Designing a nanobody against a cytosolic protein from Fictibacillus

Target, the Fictibacillus protein: MLRRLQNVLKNNSETSENHYDPLLRTPYFKANRTSVMDALEDLVRQKQNYKLLGSSRERGEFSFQVTSPRKAFVVVTATTLRPYRTAIDFNVSTESALPVDFGYSKKVIANVTEELKGKLEYIGTSLMENN

Starting nanobody: EVQLQASGGGLVQPGGSLRLSCAASGISVDDVFMSWYRQAPGKQREVVATILLSGTTWYQDSVEGRFTISRDMAKNTVYLQMNSLKPEDTAVYFCNAKIPANFSLGYWGQGTQVTVSS

Predicted complex (target, then binder):
């Protein structure tokens, strides 16, 4: 209860391996880092409301801005744990004058994750130590 | 033990400048995702500026063009240069470090008060 309330009463959302909210658990894909970075670049190019800020394939770091319907700053990290098993983590902050975003940063994570599922083979969440 | 020491706040007139510092120990500022946040009375803490591992910087619209985030690897310190300060910038400012592959593992400095008032 309190953690769910804290999620909607803030302007930032981030994923983690064992997050209490299943929608914020780290997603895993059957892909290597290069393919993940390619998919992220394609996604940002395809969306008029996404603006590339930075990309580092060496560090597995990708950042972009969502410009509408509400502004958000998105950082994505790609960590390949083993061949064709890459974790994708998000940190999303909204650029709203409001003190809370009512779950918008979490919705951004969900939307980007769904777009990635269309480009890469999704294999689940919380797979760091399993398999 | 990781520690972040934020300093440089104070009272300044509108149009003035301040430089905030965040000295890190126990972790390298080149290995983490460093941000400045601020919290005004009655508001939630909001991110103001971020510097990524790649050196890419990002700024909230309300401060872009006026604030500059930077880091000095030799001093293991992150700075926020704040120019053309406005009363709306009045807040407690915090530095934050997050581990890129595990954003839930992060560190906060103590806040430093910035007051912009005539």
């Amino acid at each position: 209860m309190l953690r769910r309330l804290q999620n909607v009463l803030k302007n930032n959302s981030e994923t983690s391996e064992n997050h209490y909210d299943p929608l914020l658990r780290t997603p895993y894909f059957k892909a290597n880092r290069t393919s993940v970075m390619d998919a992220l670049e394609d996604l940002v190019r395809q969306k008029q409301n996404y603006k590339l800020l930075g990309s580092s394939r060496e560090r597995g770091e990708f950042s972009f801005q969502v410009t509408s319907p509400r502004k958000a700053f998105v950082v994505v990290t790609a960590t390949t744990l083993r061949p064709y098993r890459t974790a994708i983590d998000f940190n999303v902050s909204t650029e709203s004058a409001l003190p809370v975003d009512f779950g918008y940063s979490k919705k951004v994570i969900a939307n980007v994750t769904e777009e990635l599922k269309g480009k890469l083979e999704y294999i689940g969440t919380s797979l760091m130590e399993n398999n | 033990e990781v520690q972040l020491q934020a300093s440089g706040g104070g009272l300044v007139q509108p149009g003035g400048s301040l430089r905030l510092s965040c000295a890190a120990s126990g972790i390298s500022v080149d290995d983490v995702f460093m941000s400045w946040y601020r919290q005004a009375p009655g508001k939630q803490r909001e991110v103001v500026a971020t510097i990524l591992l790649s050196g890419t910087t990002w700024y909230q619209d309300s401060v872009e063009g006026r604030f500059t985030i930077s880091r000095d690897m030799a001093k293991n310190t992150v700075y926020l240069q704040m120019n053309s300060l406005k009363p709306e910038d009045t807040a407690v400012y915090f530095c934050n470090a997050k581990i890129p592959a595990n954003f839930s593992l992060g560190y906060w400095g103590q806040g430093t008060q910035v007051t912009v008032s005539s």

The site is a set of target strands and nearby loops, with a hydrophobic patch at F73 and V75 amid charged residues including E14, R59, E61, D89 and E95. Numbering runs sequentially along each chain, not by an antibody scheme. Mutations are always in the binder, and the residues they contact belong to the target. Nothing here comes from measurement: every structure and outcome is predicted.

Q: The starting nanobody is the current lead. What does L53Y+N102D+F103L do? In CDR2, L53 rests on target R59 and hydrogen-bonds to E61 through its backbone. In CDR3, N102 grazes S16 and F103 grazes D89.

A: Predicted affinity falls sharply. Y53 hydrogen-bonds to the R59 backbone and L103 meets D89, but binder Q44 and T56 lose their contacts. D102 lies near target D89, so charge repulsion may contribute.

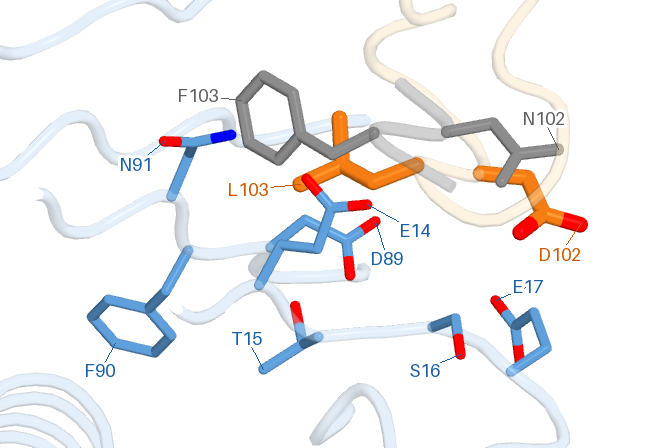
F103L and N102D near target S16 and D89, with old side chains gray, new ones orange and target residues blue. Dashes in these pictures mark polar contacts in a single prediction; the text counts only contacts that most of the models share.

Q: How does S54Y+W58L+K98H fare? Binder S54 hydrogen-bonds to E61, W58 lies against F73 and hydrogen-bonds to E95, and K98 forms a salt bridge with E14.

A: This candidate comes out far behind in the prediction, with no reliable pose. Losing both an aromatic surface and a charge pair is a plausible cause.

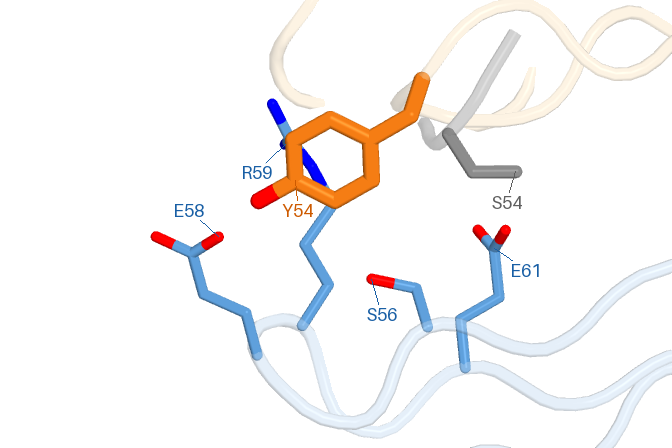
S54Y laid onto the lead's pose, near target S56 and E61.

Q: What follows from T50L+S54H+A101P? Binder T50 touches F73, S54 bonds to E61, and A101 skims T77, T79 and D89.

A: The predicted effect is strongly negative. L50 keeps F73, H54 hydrogen-bonds to E61 and S63, and P101 rests on T79. These contacts do not explain the loss.

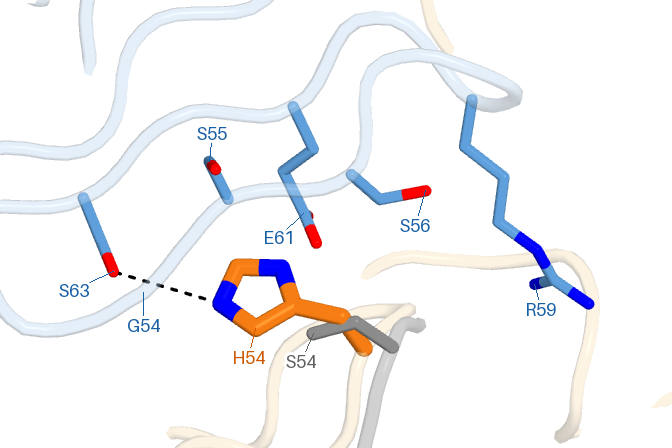
S54H among target G54, S55, E61 and S63.

Q: What about L53Y+A101D+S104D? Binder L53 contacts R59 and E61, A101 skims T77, T79 and D89, and S104 brushes E14, T15 and S16.

A: It is expected to be a much weaker binder and cannot be placed with confidence. The new aspartates may be repelled by target D89 and E14.

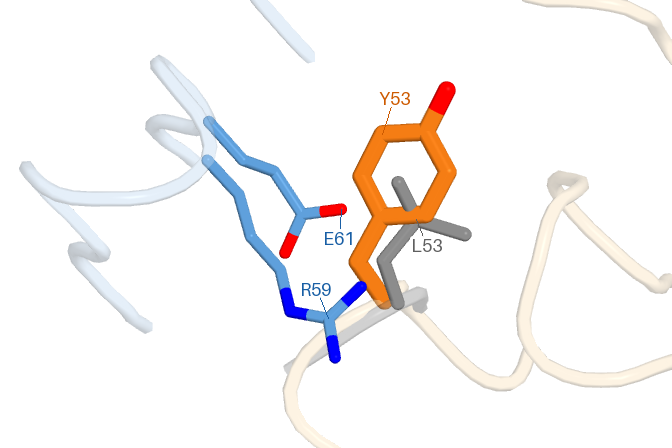
L53Y laid onto the lead's pose, beside target R59 and E61.

Q: Binder S54 bonds to E61, while F103 lightly touches D89 and S104 brushes E14 through S16. What does S54G+F103Q+S104D do?

A: Predicted affinity decreases greatly. G54 keeps the backbone bond, Q103 meets S16, and D104 pairs with R3 in a shifted pose. The new salt bridge may reflect a poorer overall fit.

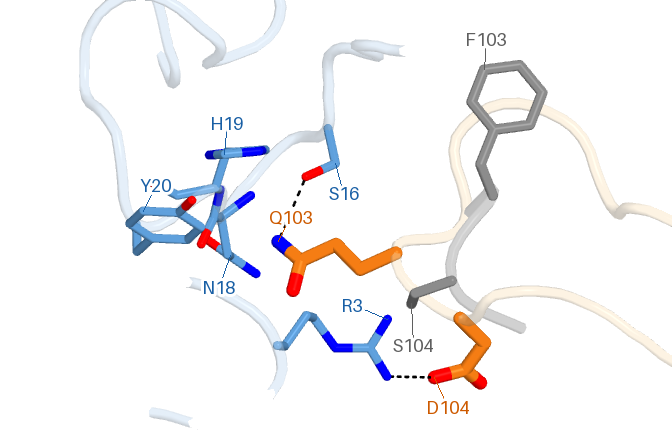
F103Q and S104D near target R3 and S16, with the old binder laid onto the new pose.

Q: How does D30S+F33Y+N102W compare? In CDR1, D30 grazes target R59 and F33 sits on V75, while N102 in CDR3 grazes S16.

A: It comes out behind in the prediction. S30 still grazes R59, Y33 adds contact with E61 and a hydrogen bond to T77, and W102 reaches L81 and L127. The added contacts leave the decline unexplained.

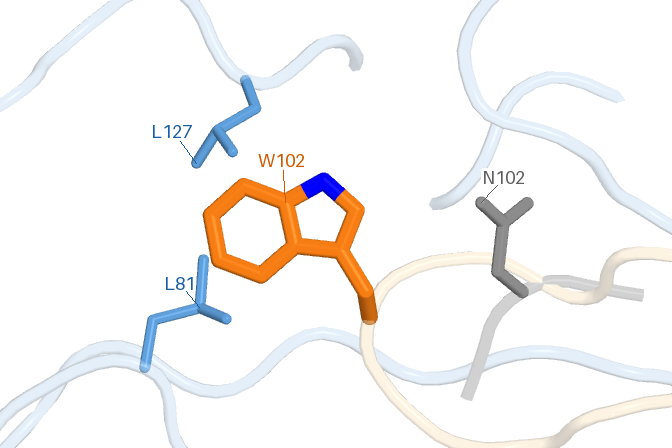
N102W near target L81 and L127, with the old binder laid onto the new pose.

Q: What happens with S54T+P100V+S104T? Binder S54 bonds to E61, the P100 backbone bonds to T77, and S104 brushes E14 through S16.

A: Predicted affinity is essentially unchanged, and the lead stays. T54 loses the E61 bonds, V100 rests on T77, and T104 remains peripheral. New backbone bonds from binder V47 to N11 and from A101 to T79 may compensate.

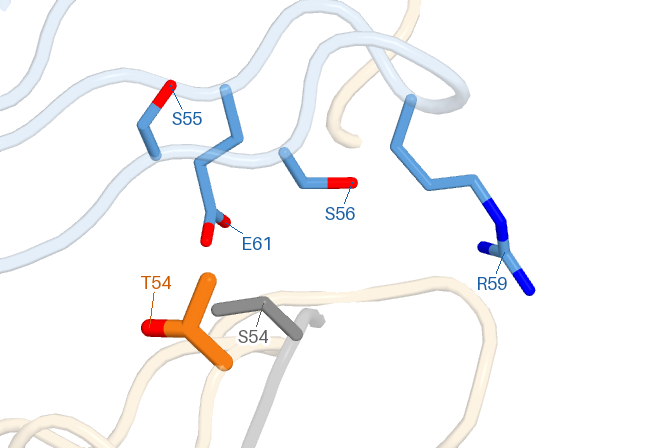
S54T beside target S55, S56 and E61.

Q: What is the effect of F33K+T56V+F103S? Binder F33 sits on V75, T56 leans on target L53, and F103 grazes D89.

A: Predicted affinity falls steeply, and no dependable pose emerges. A charged lysine probably suits the hydrophobic V75 poorly, though the other mutations may share the blame.

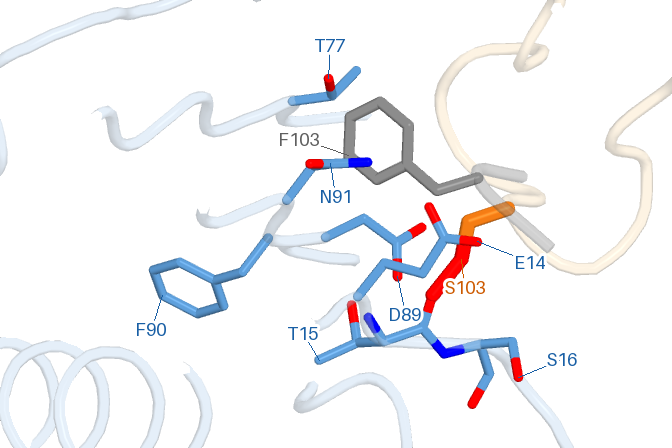
F103S near target S16 and D89.

Q: Binder D30 grazes R59, F33 sits on V75, and N102 grazes S16. What does D30E+F33W+N102P do?

A: Predicted affinity rises greatly, and this candidate becomes the current lead. In a shifted pose, W33 covers V75 and N91 and hydrogen-bonds to E61. The E30 backbone bonds to R59, which also gains a salt bridge from binder D31, while P102 has no lasting contact. Tryptophan's broad ring and NH donor plausibly suit a hydrophobic patch with an acidic edge, but its contribution is not isolated.

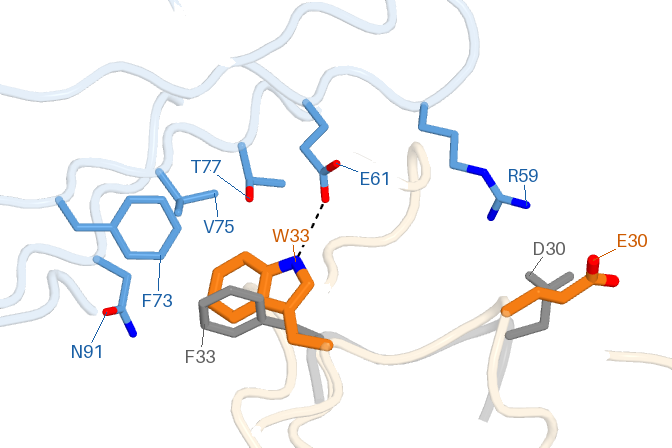
F33W and D30E with target R59, E61, V75 and N91.

Q: On this lead, what does W33T+T56V+W58F do? Binder W33 contacts E61, V75 and N91, T56 touches target L53 and G54, and W58 contacts F73 and E95.

A: The candidate is expected to bind far more weakly. The pose moves, T33 and V56 make only glancing contact, and F58 touches F73 and V75 without the E95 bond. Removing both tryptophans likely costs buried surface as well as hydrogen bonds.

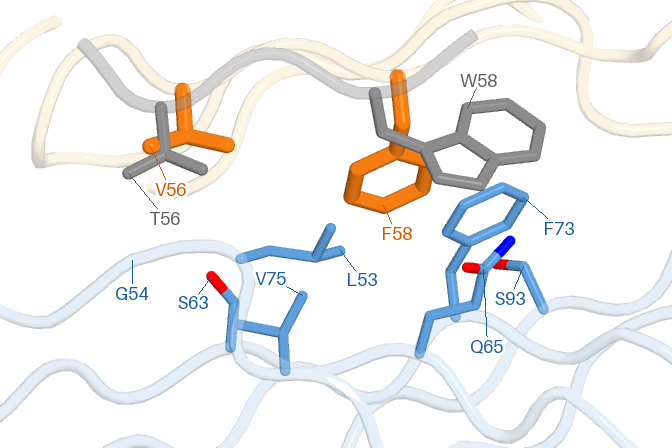
W58F and T56V near target L53, G54, F73 and V75.

Q: How does L53E+K98T+S104Y fare? Binder L53 lies against R59 and E61, K98 pairs with E14, and S104 brushes E14.

A: The predicted effect is heavily negative, with no trustworthy pose. Adding an acid near target E61 while removing the partner of E14 probably worsens the charge match.

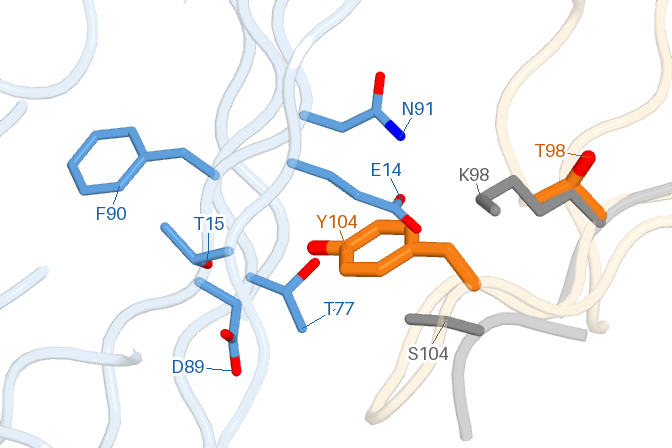
S104Y and K98T laid onto the lead's pose, near target E14 and D89.

Q: What comes of A101G+S104P+G106D? Binder A101 rests on D89, S104 brushes E14, and G106 has no stable contact.

A: Predicted affinity increases, making this the current lead. P104 lies against E14 and S16. The unchanged P102 now touches T26 and D89 and forms a backbone-to-backbone hydrogen bond with E17. Glycine's freedom and proline's rigidity may together seat the loop better, even with D106 close to the like-charged E14.

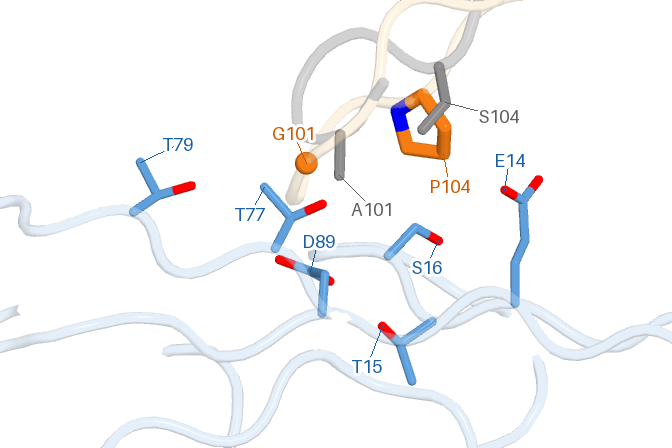
A101G and S104P near target E14, S16, T79 and D89.

Q: From there, what does S54G+W58D+P102V do? Binder S54 bonds to E61, W58 contacts F73 and E95, and P102 engages E17, T26, T79 and D89.

A: It comes out far behind in the prediction and has no reliable placement. Aspartate would replace an aromatic ring with a negative charge near target E95, and valine may loosen CDR3.

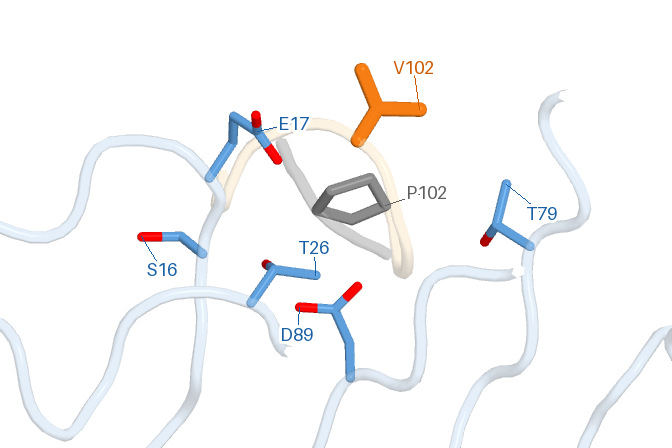
P102V laid onto the lead's pose, near target E17, T26, T79 and D89.

Q: What about L53R+T56Y+P104Y? Binder L53 contacts R59 and E61, T56 leans on target L53, and P104 lies against E14 and S16.

A: Predicted affinity decreases sharply. R53 gains a salt bridge with E61 and Y56 reaches F73, but the pose shifts, Y104 loses steady contact, and binder L52 and S54 each lose an interaction with E61. The disturbance seems to outweigh the local gains.

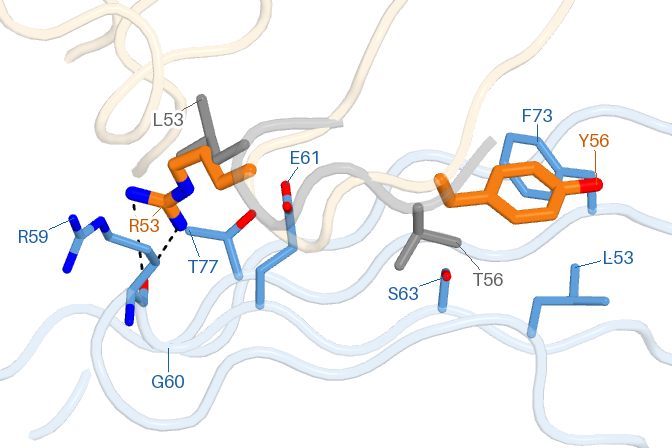
L53R and T56Y with target L53, R59, E61 and F73.

Q: How does I99L+G101A+P102G compare? Binder I99 has no stable contact, G101 skims T15, T77, T79 and D89, and P102 engages E17, T26, T79 and D89.

A: A much weaker binder is expected. L99 stays out of contact, A101 and G102 only graze the target, and the E17 backbone bond disappears. Binder F103 also leaves E17 and P104 leaves E14, suggesting that the glycine-proline pair helps shape the whole loop.

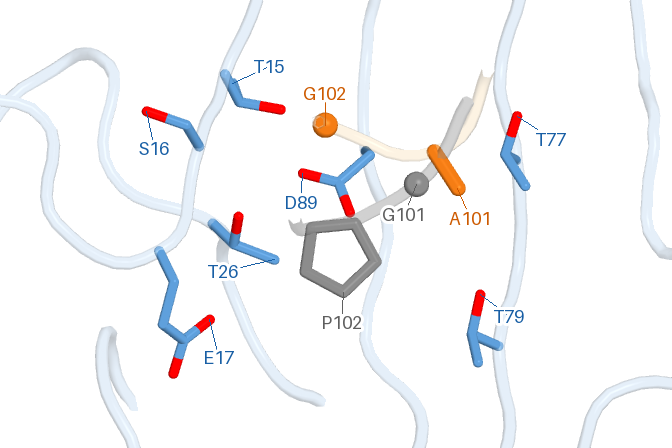
P102G and G101A near target S16, E17, T77 and D89.

The best design carries D30E+F33W+A101G+N102P+S104P+G106D and comes out far ahead of the start in the prediction: EVQLQASGGGLVQPGGSLRLSCAASGISVEDVWMSWYRQAPGKQREVVATILLSGTTWYQDSVEGRFTISRDMAKNTVYLQMNSLKPEDTAVYFCNAKIPGPFPLDYWGQGTQVTVSS

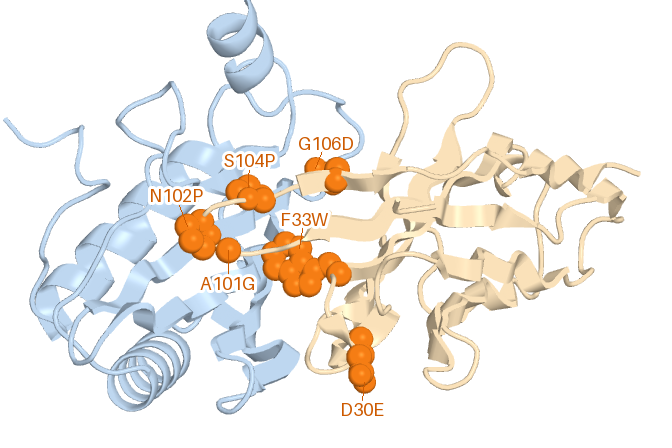
The final complex, with the target pale blue, the binder pale orange and side chains that differ from the start as orange spheres.

The predictions favor tryptophans at binder positions 33 and 58, covering target V75 and F73 while hydrogen-bonding to E61 and E95. Around target R59 and E61, they favor binder E30 and D31, leucines at 52 and 53, and a small hydroxyl side chain at 54, where threonine is tolerated in one combination. Binder T56 rests on target L53, and binder K98 and D61 supply opposite charges for target E14 and K71. In CDR3, the preferred run is G101, P102, F103 and P104, lying against target E14, S16, E17 and D89.

The predictions disfavor candidates that shrink the aromatic residues at binder positions 33, 58 or 103, replace binder L53, T56 or K98, remove the new prolines, or put aspartate at 101, 102 or 104. Because the mutations come in groups, these preferences are inferences. Extra contacts alone are a poor guide, since several candidates gain a hydrogen bond or salt bridge while predicted affinity falls.